# Mutational analysis of a minibinder against a DUF2442 domain-containing protein

The target was a DUF2442 domain-containing protein from Campylobacterales.

Target sequence: MINLIKIEPQNNYTLKLYFSDNSSGILDFTYMVKTQSSLTKPLESLDYFQACFIDFGALCWKNGLELSAESLYRKCKENGTFHINQASA

Starting sequence of the 64-residue minibinder: QPRHDYRATVERLGDGQEYVIIYDENGNALSQFPVEDARHLTPRMRELLARLSPEARERVAAAL

In silico complex, binder last:
Amino acid sequence: MINLIKIEPQNNYTLKLYFSDNSSGILDFTYMVKTQSSLTKPLESLDYFQACFIDFGALCWKNGLELSAESLYRKCKENGTFHINQASA
Amino acid sequence: QPRHDYRATVERLGDGQEYVIIYDENGNALSQFPVEDARHLTPRMRELLARLSPEARERVAAAL
């Protein structure tokens, strides 16, 4: 079971995400932020976007928008930003 | 008011993902998550899905 364990805001709508298997990836959320959903619209505020948090291992915002660690992990692998941070214990 | 009066839509949005969006009885959006995330329900997702009308529950299930 993969869980999100740390979020590092980057520039703009980009987050560095750390996972429970000691991997990480960088995702650009611009496309999601620009959707016309009532729950994604507040994310246009960078302050609101960066006020995300982790709940039950998922990436969440206060209004009820959430993304699972498994979905984020897959996206990191698909966009080529996925890294295993260190192989040592 | 029935306790199963929440509604839901399944929508493909501009980022290319399909989302479940859950609304309360007054039409306020309460939750949004990718359809694929319904395979690993959080306690909050489970509570919200349990409040869906039977029709909304079927609509969400059909998208999985």

All structures described here were computed rather than measured, so every effect on binding is a prediction.

## The binder's third strand

The first candidate, Gln32Phe/Thr42Ser/Arg51Gly, ranked far higher than the starting design and became the reference. Binder position 32 lay in the third strand, where its backbone formed hydrogen bonds with the backbone of target Gly64 and Glu66, both before and after the mutation. The glutamine had hydrogen-bonded to target Ser37 and rested against Leu39 and Leu65. Phenylalanine gave up that hydrogen bond, kept both leucines and extended its contacts to target Thr40, Asn63 and Gly64. A nonpolar ring plausibly suited this leucine-lined site better than an amide.

In a binder loop, Ser42 formed hydrogen bonds to target Glu66, which the threonine had only grazed, while helical position 51 made no lasting target contact as either arginine or glycine. Elsewhere, binder Ile21 replaced Ala29 against target Leu39, and binder Glu36 gained a salt bridge to target Lys75. Because the three mutations arrived together, this candidate alone could not apportion the gain.

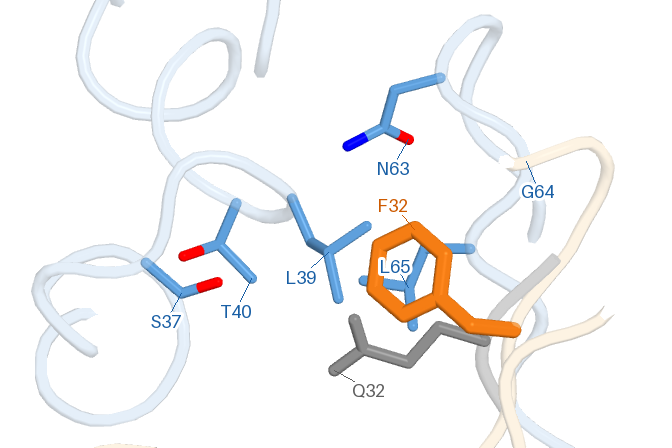
Gln32Phe, with the old side chain in gray, the new one in orange and target Ser37, Leu39, Thr40, Asn63, Gly64 and Leu65 in blue. Each close-up shows one of several predicted models, with close polar atoms joined by dashes; the discussion ignores those that don't recur across predictions.

Phe32Gln, which restored the original residue, was predicted to bind far worse and was discarded. The complex could no longer be modelled reliably, so there were no glutamine contacts to compare. The reversion did isolate position 32: with Ser42 and Gly51 in the binder, predicted binding depended heavily on the phenylalanine, probably through its fit against target Leu39 and Leu65.

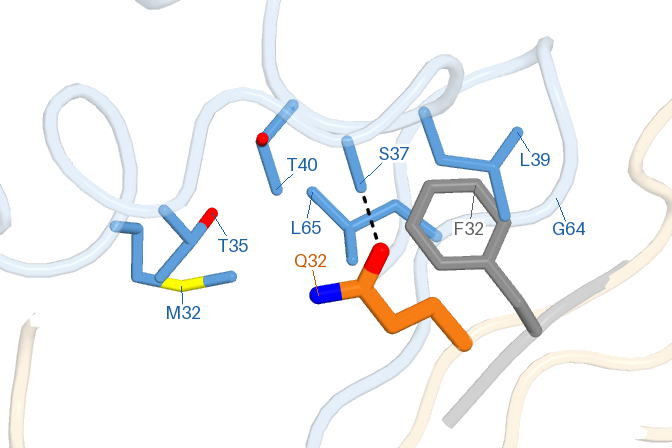
Phe32Gln among target residues including Ser37, Leu39, Thr40, Gly64 and Leu65.

At the adjacent strand position, Phe33Ile greatly reduced predicted binding, and the phenylalanine stayed. Isoleucine made firmer contact with target Glu66 than the ring had, and binder Ser31 and Asp37 also gained interactions. However, binder Glu36 lost its salt bridge to target Lys75, and target Glu66 lost both its contact with binder Met45 and its hydrogen bond to the backbone of binder Ser42. The ring may have served mainly to hold the surrounding binder residues in place.

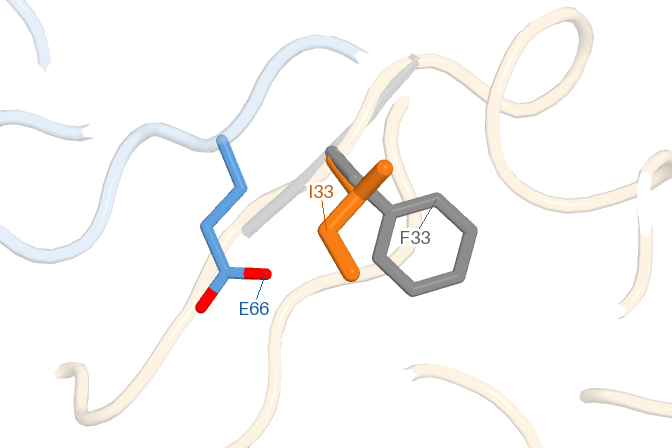
Phe33Ile beside target Glu66.

## The loop and helix facing target Glu66

Ser42Thr, another return to a starting residue, ranked higher and was carried into the new reference. Threonine kept the serine's backbone and side-chain hydrogen bonds to target Glu66 and added close packing against it, while binder Asp37 recovered a hydrogen bond to target Ser68. The extra methyl group probably improved the fit without sacrificing the hydroxyl. The first candidate therefore appeared to have gained in spite of its serine.

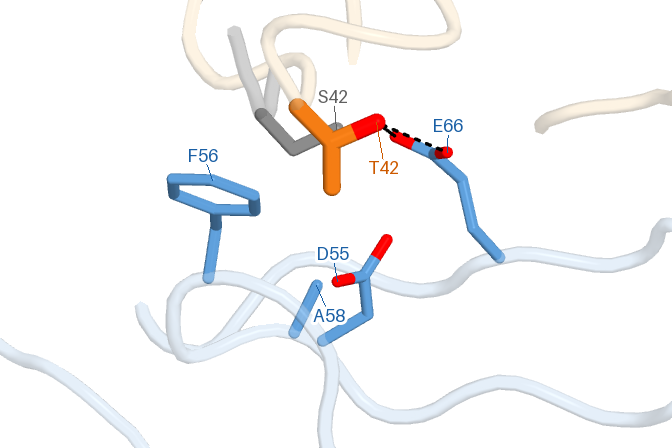
Ser42Thr with target Asp55, Phe56, Ala58 and Glu66.

In the binder's helix, Met45Ala improved predicted binding, and this candidate became the reference in turn. Methionine had lain against target Glu66, whereas alanine scarcely reached it, and binder Thr42 now also touched target Asp55. One interpretation is that a long nonpolar side chain was a poor neighbour for the acidic surface, and that shortening it let the preceding loop settle more closely.

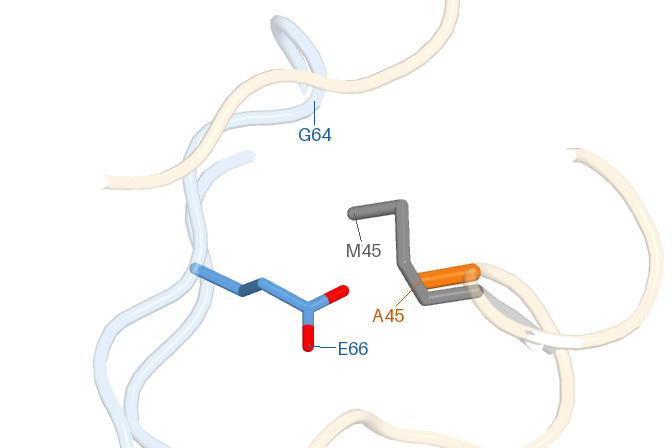
Met45Ala near target Gly64 and Glu66.

## The leucine patch and its flanks

With Phe32Tyr, the design was predicted to bind worse, so the reference was retained. Tyrosine preserved the backbone pairing and the ring's contacts with target Leu39, Asn63, Gly64 and Leu65, and it added hydrogen bonds to Asn63 and the Leu39 backbone. Elsewhere some contacts formed, but binder Leu13 parted from target Leu39 and binder Asp37 from target Leu67. The new hydrogen bonds may not have repaid the cost of stripping water from a hydroxyl and accommodating it at a largely nonpolar site.

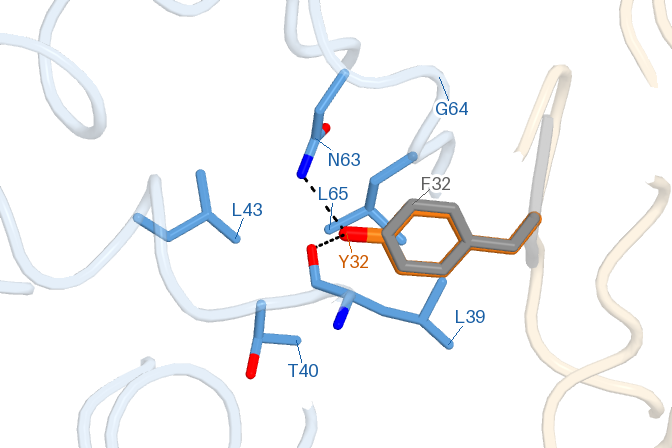
Phe32Tyr with target Leu39, Thr40, Leu43, Asn63, Gly64 and Leu65.

Asp15Ala left predicted binding essentially unchanged and was not adopted. The aspartate, in the loop between the binder's first two strands, had leaned on target Tyr31 and Thr35, while alanine made no persistent contact. Those interactions, which involved neither a salt bridge nor a hydrogen bond, apparently contributed little.

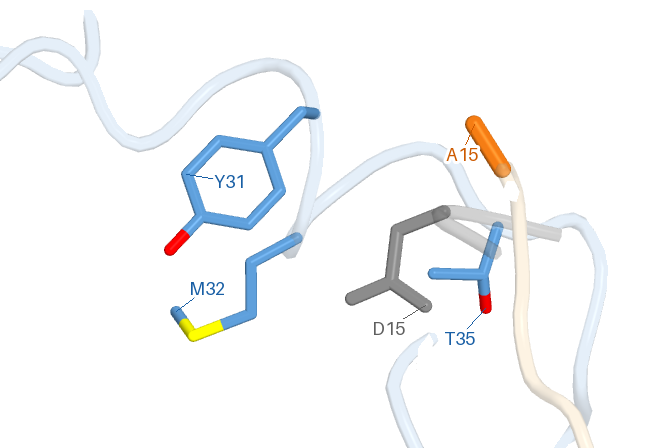
Asp15Ala opposite target Tyr31, Met32 and Thr35.

The triple mutation Tyr19Val/Pro43Tyr/Ala45Asn ranked far lower than the reference and was set aside. No dependable bound arrangement emerged for it. In the reference, binder Tyr19 of the second strand had brushed target Met32 and Leu65, binder Pro43 had sat against target Phe56, and binder Ala45 had lain just within reach of target Glu66. Removing an aromatic ring, replacing a rigid proline at the start of the helix or introducing a weaker helix former could each have done harm, but their effects could not be separated.

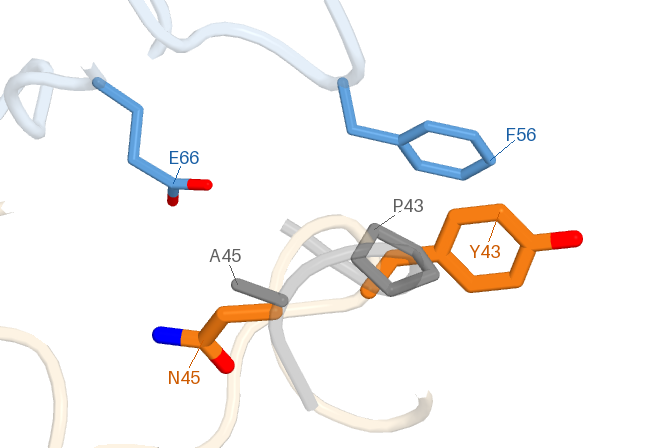
Pro43Tyr and Ala45Asn, with the variant superimposed on the earlier design's pose, beside target Phe56 and Glu66.

Gln17Ile, in the binder's second strand, ranked about level with the reference, which stayed in place. Glutamine had made only glancing contact with target Tyr31 and Lys75, whereas isoleucine settled against Tyr31. Although an aliphatic side chain is a reasonable partner for an aromatic ring, this added contact brought no evident advantage.

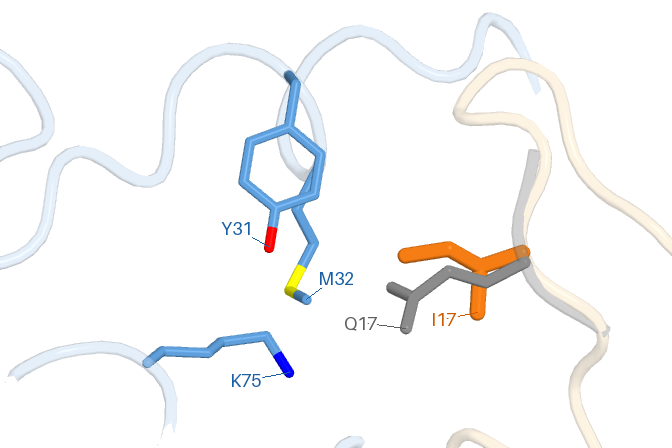
Gln17Ile with target Tyr31, Met32 and Lys75.

## The loops on either side of the paired strand

Predicted binding was about the same with Leu41Ile, and the leucine was kept. Both side chains at this binder loop position only skimmed target Glu66. Binder Tyr19 gained contact with target Leu65 as binder Asp37 lost contact with target Leu67, a modest rearrangement consistent with an exchange between hydrophobic residues of equal size.

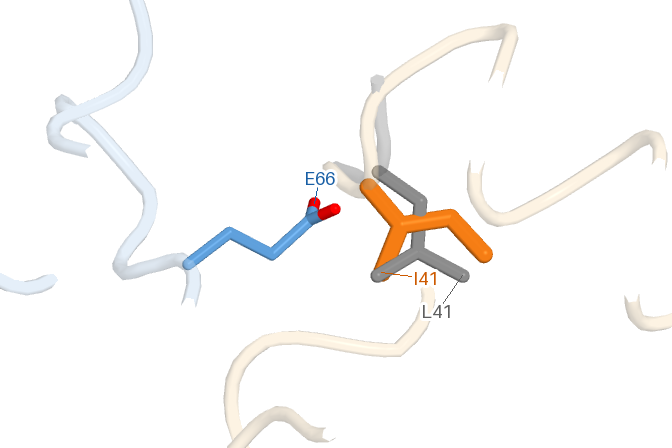
Leu41Ile near target Glu66.

At the same position, Leu41Asn underperformed the reference in silico by a wide margin and was rejected. Asparagine had no sustained contact with the target. Binder Ser31 and His40 gained hydrogen bonds, but the salt bridge from binder Glu36 to target Lys75 disappeared, as did the contacts of binder Thr42 with target Asp55 and binder Asp37 with target Leu67. Since isoleucine was tolerated and a polar residue of similar size was not, position 41 probably acted as a hydrophobic anchor for the loop bearing these residues.

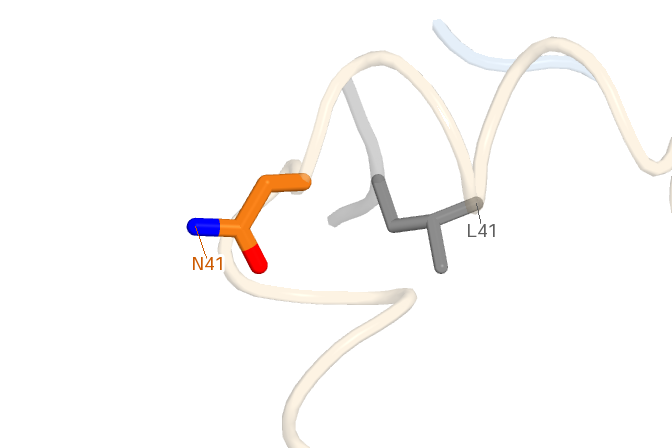
Leu41Asn, with the old binder superimposed on the new pose and no target residue near enough to be drawn.

Gly14Pro made no appreciable difference to predicted binding and was not carried forward. The glycine, in the loop after the binder's first strand, had shared a backbone hydrogen bond with target Thr35. Proline, which has no amide hydrogen to donate, rested against that threonine instead. Either the new contact offset the lost bond or neither counted for much.

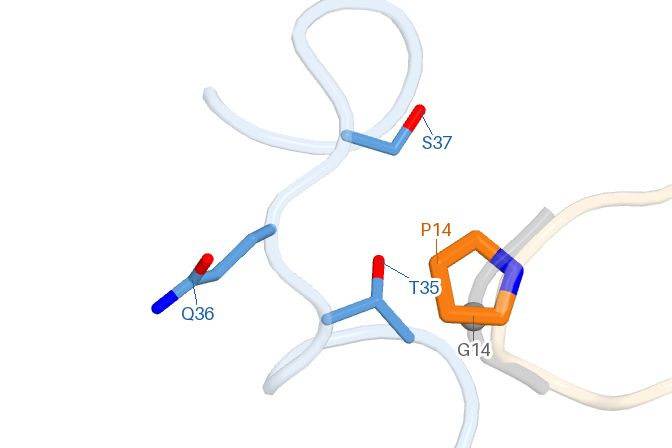
Gly14Pro alongside target Thr35, Gln36 and Ser37.

Back on the paired strand, Phe32His was predicted to diminish binding, and the reference kept its phenylalanine. Histidine maintained the backbone pairing and the contacts with target Leu39, Gly64 and Leu65, and met Asn63 through a hydrogen bond in place of packing. Further hydrogen bonds appeared elsewhere, but binder Asp37 and Thr42 lost touch with target Leu67 and Asp55, respectively. Together with glutamine and tyrosine, this smaller, more polar ring suggested that the site rewarded nonpolar surface over side-chain hydrogen bonding.

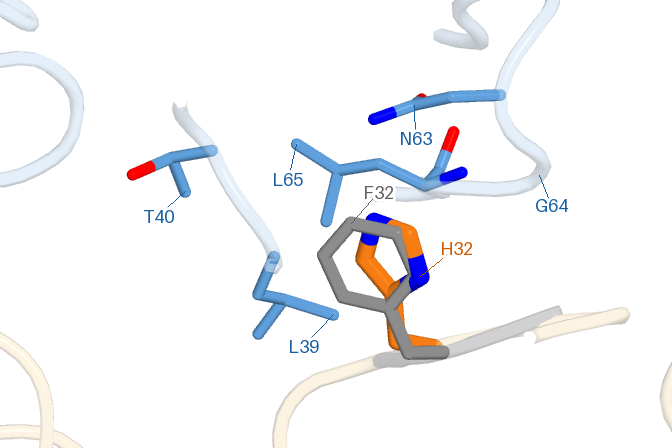
Phe32His with target Leu39, Thr40, Asn63, Gly64 and Leu65.

## The rim near the target's N-terminus and the binder's second strand

The candidate carrying His40Arg ranked much like the reference and did not replace it. Histidine at this binder loop position had touched target Glu70. Arginine reached instead toward the target's N-terminus, lying against Met1 and hydrogen-bonding to Asn3 and the backbone of Ile2. The cost of ordering a long, flexible side chain may have cancelled whatever these contacts offered.

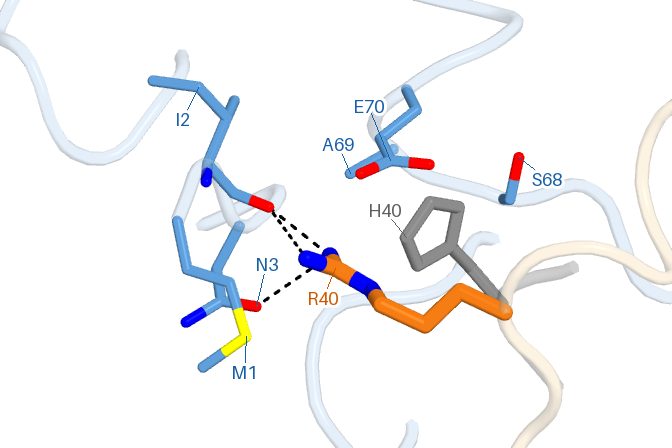
His40Arg with target Met1, Ile2, Asn3, Ser68, Ala69 and Glu70.

Tyr19Ala was predicted to bind far worse and was dropped. The binder's tyrosine had been only in marginal contact with target Met32 and Leu65, and alanine engaged neither. So small a change in contacts did not explain so large a loss. The ring may have supported the binder's own sheet and the way it faced the target.

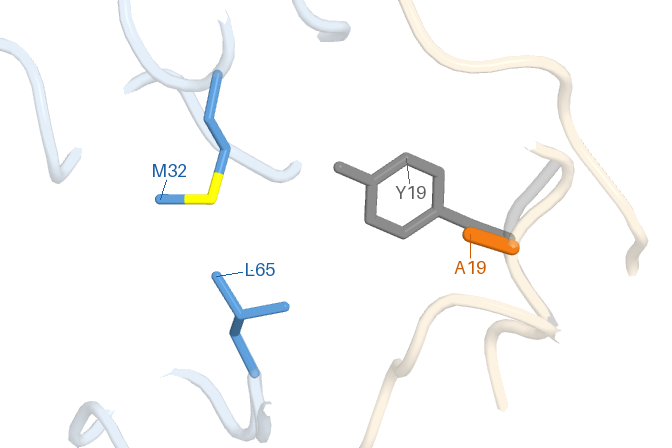
Tyr19Ala opposite target Met32 and Leu65.

Tyr19Arg ranked far lower, again leaving the reference as it was. Arginine found no stable partner on the target, the binder shifted its position, and binder Asp15 lost contact with target Tyr31. A long, charged side chain thus did not stand in for the ring, which fitted a structural role for tyrosine. These results also made Tyr19Val a plausible, though unproven, contributor to the decline seen with Tyr19Val/Pro43Tyr/Ala45Asn.

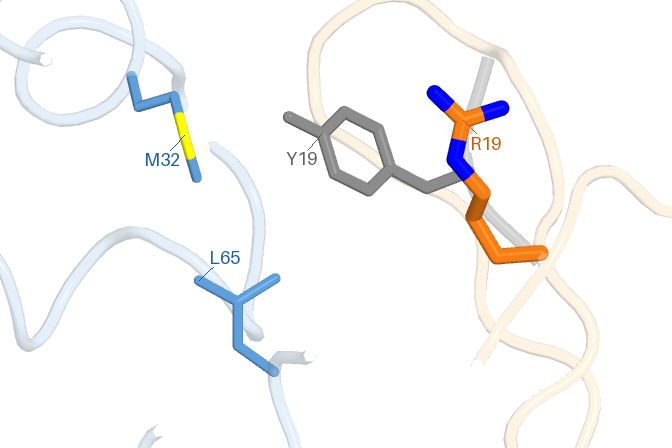
Tyr19Arg near target Met32 and Leu65.

With His40Met, predicted binding was effectively unchanged, and the histidine remained. Methionine exchanged the contact with target Glu70 for one with target Met1. Binder Arg39 formed a salt bridge with that glutamate, while binder Leu13 drew away from target Leu39, and the gains and losses appeared to balance.

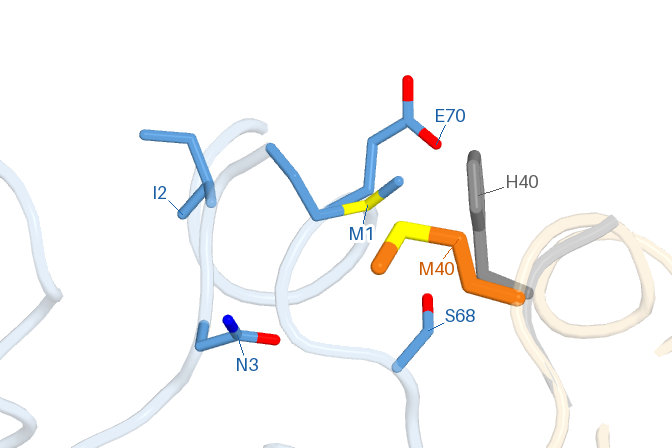
His40Met with target Met1, Ile2, Asn3, Ser68 and Glu70.

His40Gln performed on a par with the reference in silico and was not retained. Glutamine touched target Met1 and Ser68 and hydrogen-bonded to the backbone of target Ile2 and Glu70. Binder Arg39 again paired with target Glu70, but binder Leu13 and Thr42 lost their respective contacts with target Leu39 and Asp55. Charged, nonpolar and neutral polar replacements had all fared alike, suggesting that the side chain at position 40 mattered little.

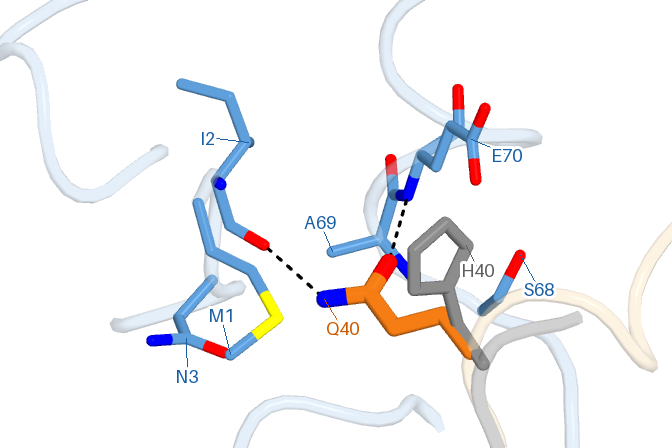
His40Gln with target Met1, Ile2, Asn3, Ser68, Ala69 and Glu70.

## The interface as a whole

The best design was the reference established by Met45Ala, which ranked far higher than the start. It differed from the starting sequence by Gln32Phe/Met45Ala/Arg51Gly, position 42 having returned to threonine. Arg51Gly was never tested alone, so its contribution remained unknown.

Final sequence: QPRHDYRATVERLGDGQEYVIIYDENGNALSFFPVEDARHLTPRARELLAGLSPEARERVAAAL

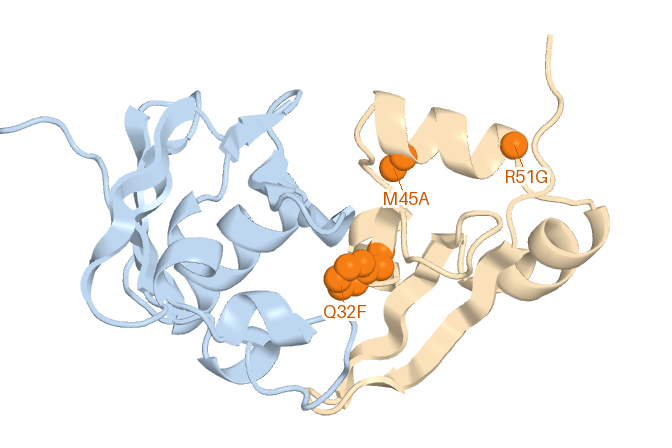
The whole final complex, with the target in pale blue, the binder in pale orange and the side chains that differ from the start as orange spheres.

The predictions favored a binder strand paired with the backbone of target Gly64 and Glu66, carrying phenylalanine at position 32 against target Leu39 and Leu65, with binder Leu13 and Ile21 also covering Leu39. Beside target Asp55 and Glu66, they preferred threonine to serine at binder position 42 and alanine to methionine at position 45. The modelled interface also included binder Pro34 and Pro43 against target Leu67 and Phe56, salt bridges from binder Glu36 to target Arg74 and Lys75, and hydrogen bonds from binder Asp37 to target Ser68 and Ser71, although none of these binder residues was mutated singly.

The predictions also favored keeping binder residues that hardly met the target, namely the aromatic Tyr19 and Phe33 and an aliphatic side chain at position 41. Binder positions 14, 15, 17 and 40 tolerated the mutations tried but gained nothing from them. The changes to avoid were more polar side chains at positions 32 and 41 and removal of the rings at positions 19 and 33, which reduced predicted binding even in the cases where new hydrogen bonds appeared.